# Fitting a nanobody to a FAS1 domain-containing protein

The surface this nanobody covers combines helices, a short stretch of strand and several loops, including the chain's tail. It belongs to the target, a FAS1 domain-containing protein from Cyanobacteriota.

Target sequence: MAIMRSSKTKQWMVGFASVGAAALLAACGASEPTVETEAGQAPTTTEESATDPMAGGDTMAEGDTVVDVAASDEDFSILVEAIEAADLTETLSASGPVTVFAPTNEAFEALPEGTLDELLLPENQDLLRQVLTYHVLQDEVPAAEVTTGEVPTAAGTPVSIQVDDATGEVMVNEAMVVTPDIQASNGVIHAIDAVILPPGLTL

Starting nanobody: EVQLVESGGGLVQPGRSLTLSCAASGFTFRIFYMGWYRQAPGKQRELVAAIIGRYTEYADSVKGRFTISRDNAKNSIYLQMNSLRPEDTALYYCAAQTEDDIFPFYWGQGTQVTVSS

Structure prediction before any mutation:
């Protein structure tokens, strides 16, 4: 093929989706034959063949997505329930890079009584999807890169961001970022203290 | 691939009305969001109105003057624009999202609305 093949053969260029190609099968440990090998016995490939439980973190070593990170934190348990009710778990895990403004459980509990229960009703799934996608930006935006202005969301309507230069505090609409820069494999999470709603939408 | 086709734009005098329509086709997954956006020269695209299941959204600048509606049998949405003002002059876009992805926001080509004497 081209010279390229000699360097990486990117056949697959392989860094593809990095799907835990444990089937890499490849081979095994000592990758190169030059290692000829085999001459070296150290590793007795064997040991790896049967007990390599960790092929390197199948999915885990690839890192946790924003949904995985949120699910591991009890402060986001309501958010995770909402993501599941909206049928967004798989979609949001496959997306990236993203920024998620994640309301804490207290942020959800600050909604008017009955509002969360109503949002979670099956007949309101489309509304719930719209509310949740309003919390998602299409790019990874660390707190240090956030600037005052309007920023488009996945819901198609922007959020208004205000950064206080003196304190570094970030407001998203009327919600304050209380824990910025929670890292995930497909983006970043900023915890916020209120649920944000698209302008013009009334629950 | 989802296609959105707008129609109904034109030149009108202030205080008059127009109705825009947008027909969707080519979708494989359910469209859960459809709406109208507009962009005036030199400005960012902004929401005008949207339908999200049984709920509607309106920009504050058009509340009480514009009404969005949907005809599911024709996979179409409409925007009734009453009491038009010169600041409503813009290219109006239909937009949609399908339930299979949060980021492909589908856009039509736009229909021009010009409000002037």
């Amino acid at each position: 093929m081209a010279i390229m093949r000699s360097s990486k053969t990117k056949q697959w260029m392989v860094g593809f989706a990095s799907v835990g190609a444990a089937a890499l099968l490849a081979a095994c440990g000592a990758s190169e034959p030059t290692v000829e090998t085999e001459a070296g016995q150290a590793p007795t490939t064997t040991e790896e063949s049967a007990t390599d439980p960790m092929a390197g973190g199948d999915t885990m070593a690839e890192g946790d997505t924003v949904v995985d990170v949120a699910a591991s934190d009890e402060d986001f348990s309501i958010l995770v329930e909402a993501i599941e009710a909206a049928d967004l778990t798989e979609t949001l895990s496959a997306s990236g890079p993203v920024t998620v403004f994640a309301p804490t459980n207290e942020a959800f509990e600050a909604l008017p009584e009955g509002t969360l229960d109503e949002l979670l009703l099956p007949e309101n799934q489309d509304l719930l999807r719209q509310v949740l996608t309003y919390h998602v930006l299409q790019d990874e935006v660390p707190a240090a890169e956030v600037t005052t202005g309007e920023v488009p969301t996945a819901a198609g309507t922007p959020v208004s961001i205000q950064v206080d230069d003196a304190t570094g505090e970030v407001m998203v609409n009327e919600a304050m970022v209380v824990t910025p820069d929670i890292q995930a494999s497909n983006g970043v999470i900023h915890a916020i203290d209120a649920v944000i709603l698209p302008p013009g939408l009334t629950l | 691939e989802v296609q959105l086709v707008e129609s109904g734009g034109g030149l009108v005098q202030p205080g008059r009305s127009l109705t825009l329509s947008c027909a969707a086709s080519g979708f494989t997954f359910r469209i859960f969001y459809m709406g109208w956006y507009r962009q005036a020269p030199g400005k960012q695209r902004e929401l005008v109105a949207a339908i999200i299941g049984r709920y509607t959204e309106y920009a504050d600048s058009v509340k009480g003057r514009f009404t969005i509606s949907r005809d599911n049998a024709k996979n179409s949405i409409y925007l009734q624009m009453n009491s038009l003002r010169p600041e409503d002059t813009a290219l109006y876009y239909c937009a949609a999202q399908t339930e299979d992805d949060i980021f492909p926001f589908y856009w039509g080509q736009g229909t021009q609305v010009t409000v002037s004497s």

Every structure and every verdict on binding here is computed, not measured. Numbering runs sequentially along each chain, not by an antibody scheme, and residues are the nanobody's unless marked as the target's. Each candidate is built on the reference, the best design so far.

## Candidate 1

Problem: In CDR3, Phe103 touches target Ser95, Val98, Val136, Gln138 and Ala154, and Phe105 touches target Ala155 and Gly156. How does predicted affinity change with tyrosine in place of Phe103 and arginine in place of Phe105?

Solution: Predicted affinity falls, and the start remains the reference. No reliable pose emerges, so contacts cannot explain why.

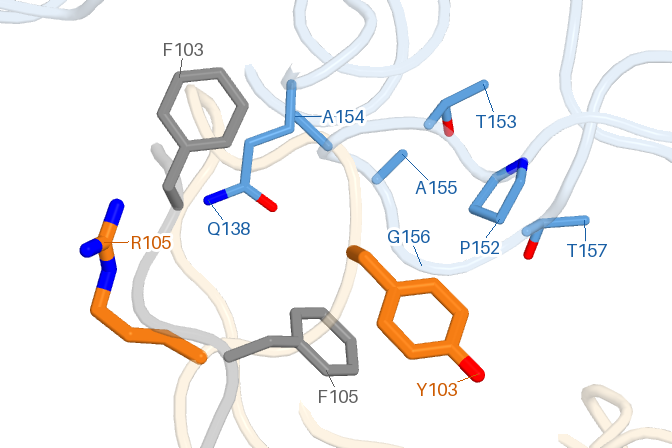
Tyr103 and Arg105 (orange) are overlaid on the earlier pose with the old side chains (gray), near target Gln138 and Pro152 to Thr157 (blue). Each close-up shows one of several predicted models, with close polar atoms joined by dashes; the discussion ignores those that don't recur across predictions.

## Candidate 2

Problem: Glu57 in CDR2 rests against target Leu201. Is leucine in place of Glu57 favourable for binding?

Solution: Yes, it is predicted to be favourable, and this becomes the reference. Leu57 keeps the same contact, so shedding a charge beside a nonpolar side chain probably helps.

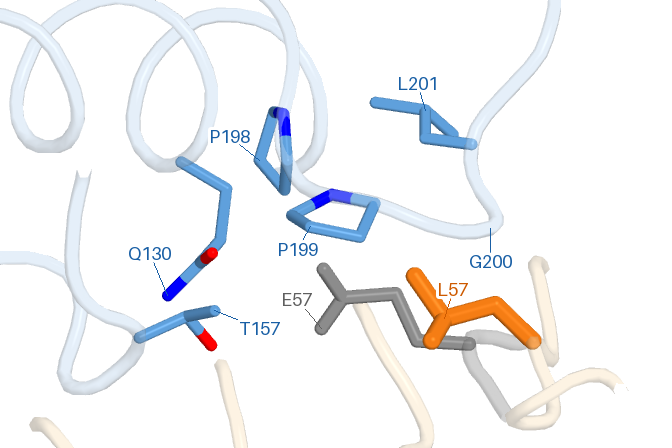
Leucine in place of Glu57, near target Pro199, Gly200 and Leu201.

## Candidate 3

Problem: In CDR3, Asp100 grazes target Thr91, Ile102 touches target Thr91 and Thr133, and Phe103 now meets target Leu92, Thr133, Gln138 and Ala154. Consider asparagine in place of Asp100, methionine in place of Ile102 and glutamine in place of Phe103. Would skipping this candidate mean missing a better binder?

Solution: No, predicted binding declines. In a shifted pose, Met102 reaches target Thr91, Leu92, Val136 and Ala154, but Asn100 has no stable contact and Gln103 only brushes the surface. Lost nonpolar packing at 103 may contribute.

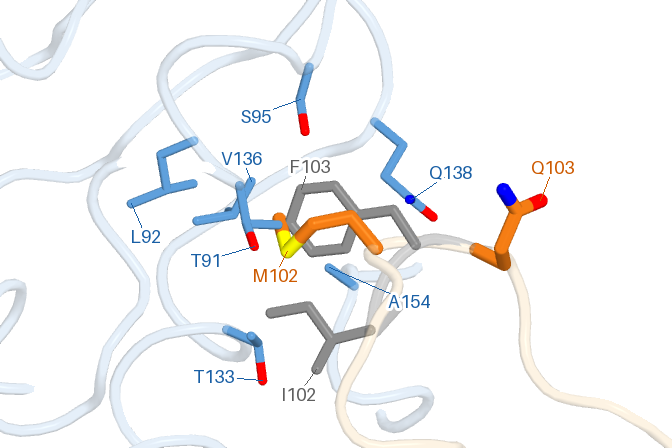
Methionine in place of Ile102 and glutamine in place of Phe103, near target Thr91 and Gln138.

## Candidate 4

Problem: Phe32 in CDR1 touches target Asp126 and Arg129, Leu57 meets target Leu201, and Phe103 lies against target Leu92, Thr133, Gln138 and Ala154. How would you rate tryptophan in place of Phe32, glutamine in place of Leu57 and leucine in place of Phe103?

Solution: Highly beneficial, by prediction, and all three swaps enter the reference. The pose shifts: Trp32 adds target Gln130, Gln57 hydrogen-bonds to the backbone of target Pro199, and Leu103 settles on target Thr91 and Thr133. Tyr58 also pairs backbones with target Gly200. The broader ring and new bonds plausibly help, though no swap is isolated.

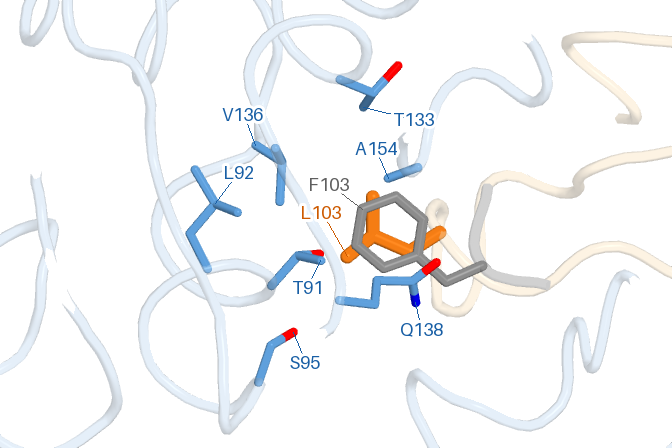
Leucine in place of Phe103, near target Thr91 and Thr133.

## Candidate 5

Problem: Gly53 in CDR2 just reaches target Asp126. Does the nanobody bind better with tyrosine in place of Gly53?

Solution: No, predicted binding is far worse, with no dependable pose. The loop may need glycine's small size or backbone freedom.

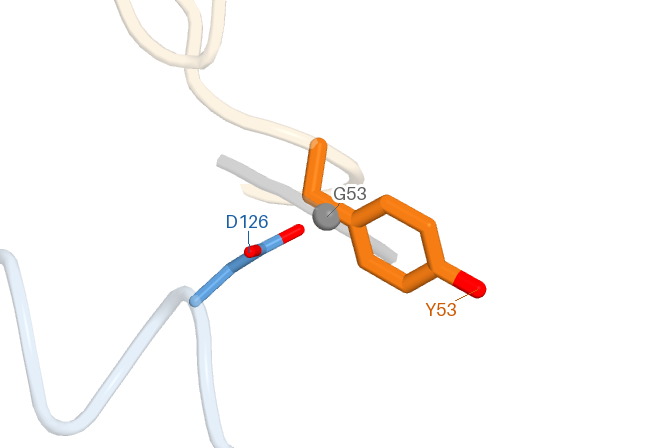
Tyrosine in place of Gly53, beside target Asp126.

## Candidate 6

Problem: In CDR1, Arg30 forms a salt bridge with target Asp126 near the like-charged target Arg129, while Trp32 covers both and target Gln130. What happens to predicted affinity with glycine in place of Arg30 and arginine in place of Trp32?

Solution: Predicted affinity falls sharply, and the pose is uncertain. Removing both the salt bridge and the ring probably weakens the hold on this helix.

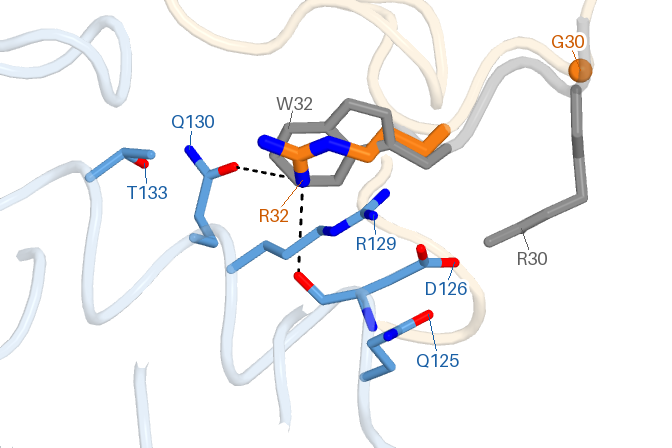
Glycine in place of Arg30 and arginine in place of Trp32, near target Asp126 and Arg129.

## Candidate 7

Problem: Tyr33 in CDR1 leans on target Gln130. Is leucine in place of Tyr33 a favourable change?

Solution: No, it is predicted to be strongly unfavourable, and the nanobody cannot be placed reliably. A flat ring may fit against the glutamine better than a branched chain does.

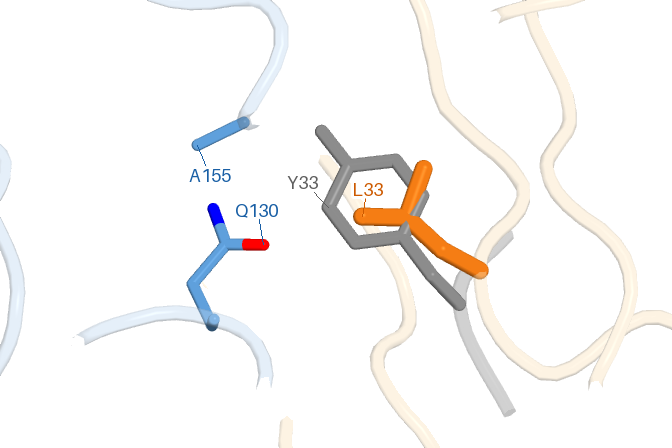
Leucine in place of Tyr33, near target Gln130 and Ala155.

## Candidate 8

Problem: Arg30 pairs with target Asp126, which Gly53 grazes. Would passing over phenylalanine in place of Arg30 and valine in place of Gly53 cost us a better binder?

Solution: No, predicted binding declines steeply, leaving no trustworthy pose. The lost charge pair, crowding at 53, or both could be responsible.

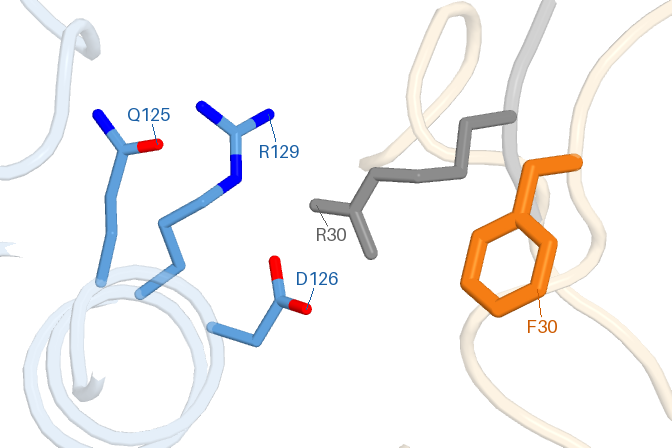
Phenylalanine in place of Arg30, near target Gln125, Asp126 and Arg129.

## Candidate 9

Problem: Tyr58 pairs backbones with target Gly200, Ile102 touches target Leu88 and Arg129, and Pro104 has no lasting contact. How do asparagine in place of Tyr58, tryptophan in place of Ile102 and leucine in place of Pro104 rate?

Solution: Harmful, according to the prediction. Asn58 keeps the backbone bond, Leu104 stays unengaged, and Trp102 adds target Asp87 and Thr91. However, the pose moves and Leu103 loses target Thr133, perhaps displaced by the bulkier neighbour.

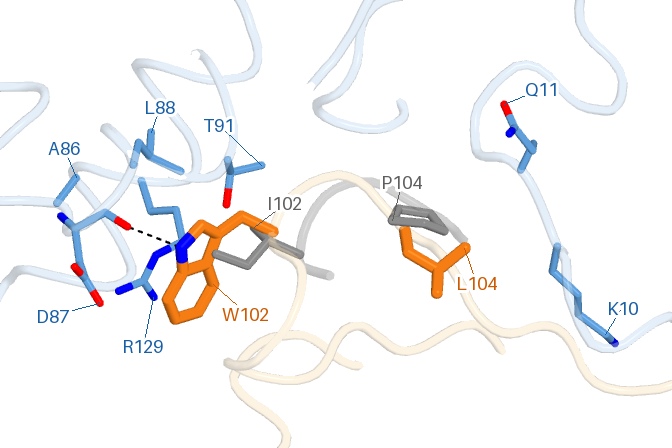
Tryptophan in place of Ile102 and leucine in place of Pro104, with target Asp87, Leu88, Thr91 and Arg129.

## Candidate 10

Problem: Tyr33 touches target Gln130, and Gln57 bonds to the backbone of target Pro199. Is binding better with leucine in place of both Tyr33 and Gln57?

Solution: No, modelled binding is far worse. In an altered pose, Leu33 scarcely reaches its partner, Leu57 cannot make the hydrogen bond, and Tyr58 loses its backbone pairing. Leu33 was very damaging alone, so the share owed to Leu57 is unclear.

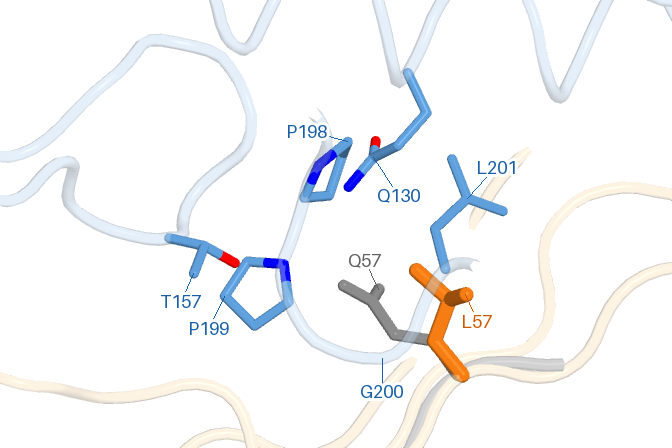
Leucine in place of Gln57, near target Pro199, Gly200 and Leu201.

## Candidate 11

Problem: In CDR3, Glu99 forms a salt bridge with target Arg129 near the like-charged target Asp126, while Pro104 has no regular partner. How does predicted affinity respond to aspartate in place of Glu99 and leucine in place of Pro104?

Solution: Predicted affinity holds steady, and the reference stays. Asp99 keeps the salt bridge, which may be what matters, and Leu104 gains no stable contact.

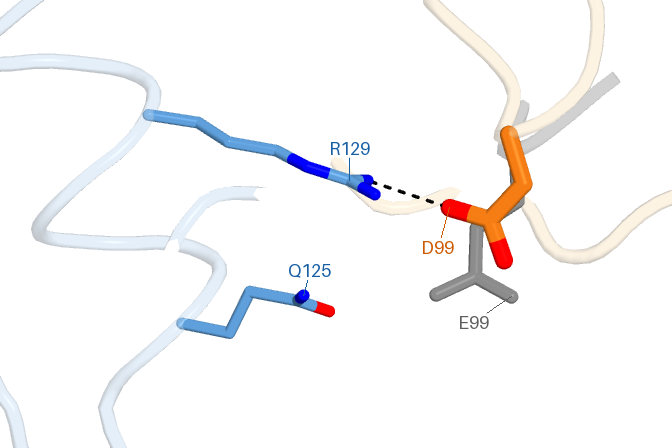
Aspartate in place of Glu99, near target Gln125 and Arg129.

## Candidate 12

Problem: Tyr33 touches target Gln130, Tyr55 in CDR2 bonds to target Asn124 and touches target Leu127, and Leu103 meets target Thr91 and Thr133. Are histidine in place of Tyr33, isoleucine in place of Tyr55 and valine in place of Leu103 favourable?

Solution: No, they are computed to be very unfavourable. The nanobody shifts, and His33 hydrogen-bonds to target Gln130, but Ile55 loses target Asn124 and Val103 leaves the threonines for target Gln138. The smaller side chains may fill the interface less well.

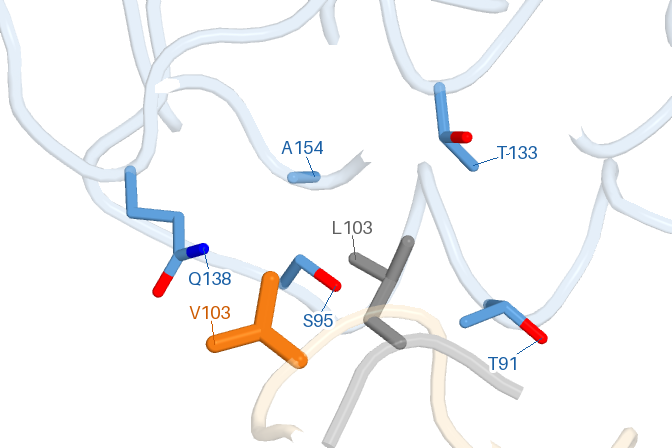
Valine in place of Leu103, with target Thr91, Thr133 and Gln138.

## Candidate 13

Problem: Tyr55 hydrogen-bonds to target Asn124, and Gln57 to target Pro199. Would omitting histidine in place of Tyr55 and asparagine in place of Gln57 mean overlooking a better binder?

Solution: No, expected binding drops greatly. Both bonds survive, but the pose changes, parting Tyr58 from target Gly200 and Leu103 from target Thr133. Shorter side chains may keep their partners at the expense of contacts elsewhere.

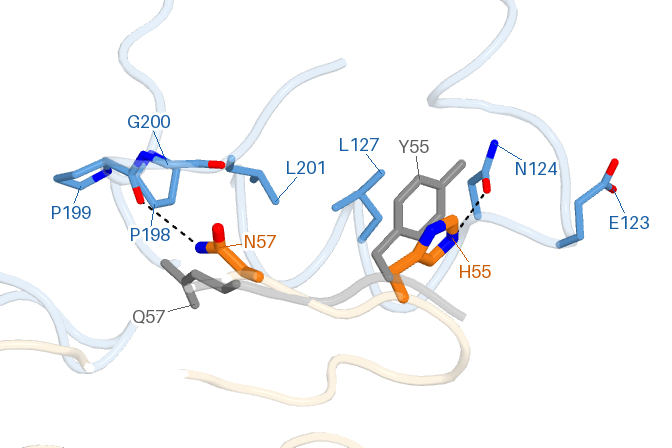
Histidine in place of Tyr55 and asparagine in place of Gln57, near target Asn124, Leu127 and Pro199.

## Candidate 14

Problem: Glu99 lies against target Arg129 and pairs with its charge. How would you rate aspartate in place of Glu99 alone?

Solution: Neutral, by prediction, so Glu99 stays. The salt bridge persists, and reduced packing may be offset by less repulsion from target Asp126.

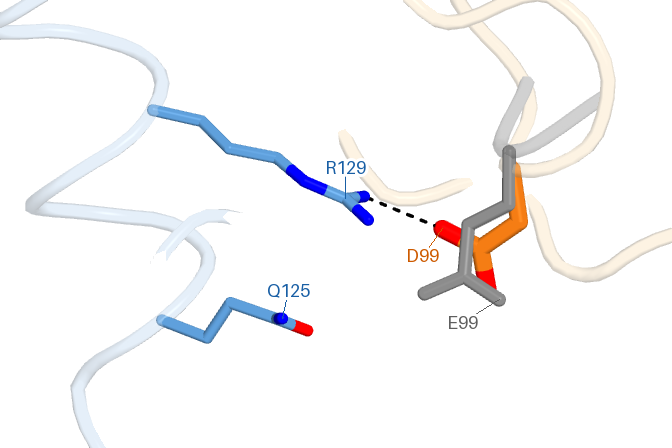
Aspartate in place of Glu99, beside target Gln125 and Arg129.

## Candidate 15

Problem: Tyr33 rests on target Gln130, while Gln97 in CDR3 skims target Gln130 and Ala154. Is binding better with phenylalanine in place of Tyr33 and arginine in place of Gln97?

Solution: Yes, predicted binding is better, and both swaps join the reference. Phe33 keeps the ring contact, Arg97 hydrogen-bonds to the backbone of target Ala154, and Gln57 gains a bond to target Gln130. These bonds may explain the gain, though neither swap is tested alone.

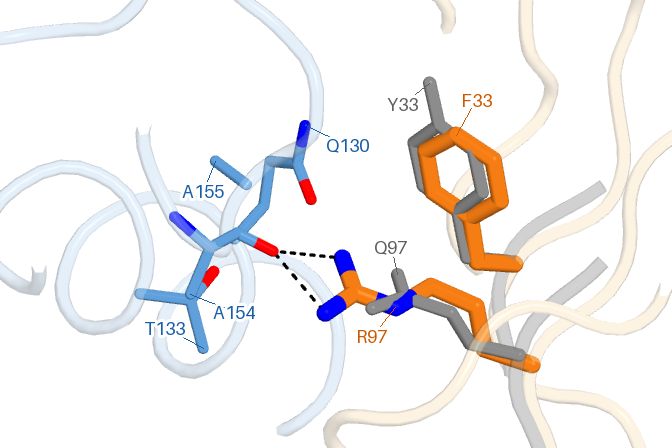
Phenylalanine in place of Tyr33 and arginine in place of Gln97, near target Gln130 and Ala154.

## Candidate 16

Problem: Trp32 covers target Asp126, Arg129 and Gln130, and Gln57 bonds to target Gln130 and Pro199. How does predicted affinity change with proline in place of Trp32 and leucine in place of Gln57?

Solution: Predicted affinity falls a long way. With the pose shifted, Pro32 touches only target Asp126, and Leu57 meets target Gly200 and Leu201 without hydrogen bonds. These losses probably outweigh new bonds from Arg97 to target Gln130 and Thr133.

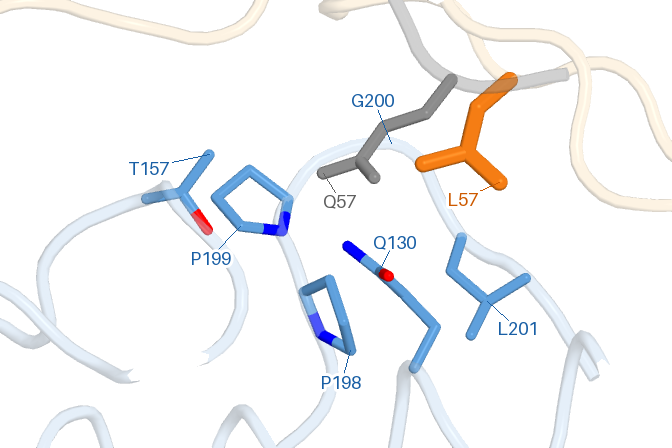
Leucine in place of Gln57, with target Gln130, Pro199 and Leu201.

## What the target wants

Candidate 15 is the best overall, with far better predicted binding than the start. It carries the new residues Trp32, Phe33, Gln57, Arg97 and Leu103.

Final nanobody: EVQLVESGGGLVQPGRSLTLSCAASGFTFRIWFMGWYRQAPGKQRELVAAIIGRYTQYADSVKGRFTISRDNAKNSIYLQMNSLRPEDTALYYCAARTEDDILPFYWGQGTQVTVSS

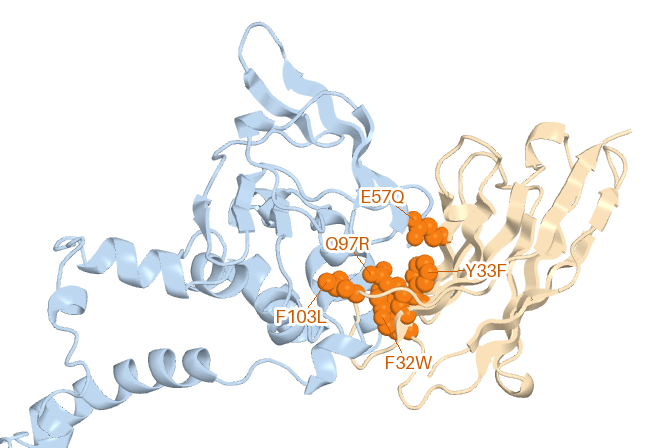
The final complex, with the target pale blue, the nanobody pale orange and the changed side chains as orange spheres.

Against the helix bearing target Asp126, Arg129 and Gln130, the predictions favour broad aromatic rings at 32 and 33, flanked by complementary charges: arginine at 30 and either acidic residue at 99. Toward the target's tail, they favour tyrosine at 55 and a long, neutral hydrogen-bonding glutamine at 57, with backbone pairing at 56 and 58. In CDR3, they favour arginine at 97 and medium-sized nonpolar side chains at 102 and 103.

The predictions argue against bulk at 53, leucine at 33, losing the aromatic ring at 32, and shortening 55 and 57 together. Many of these preferences rest on combined swaps, so they are best treated as a set.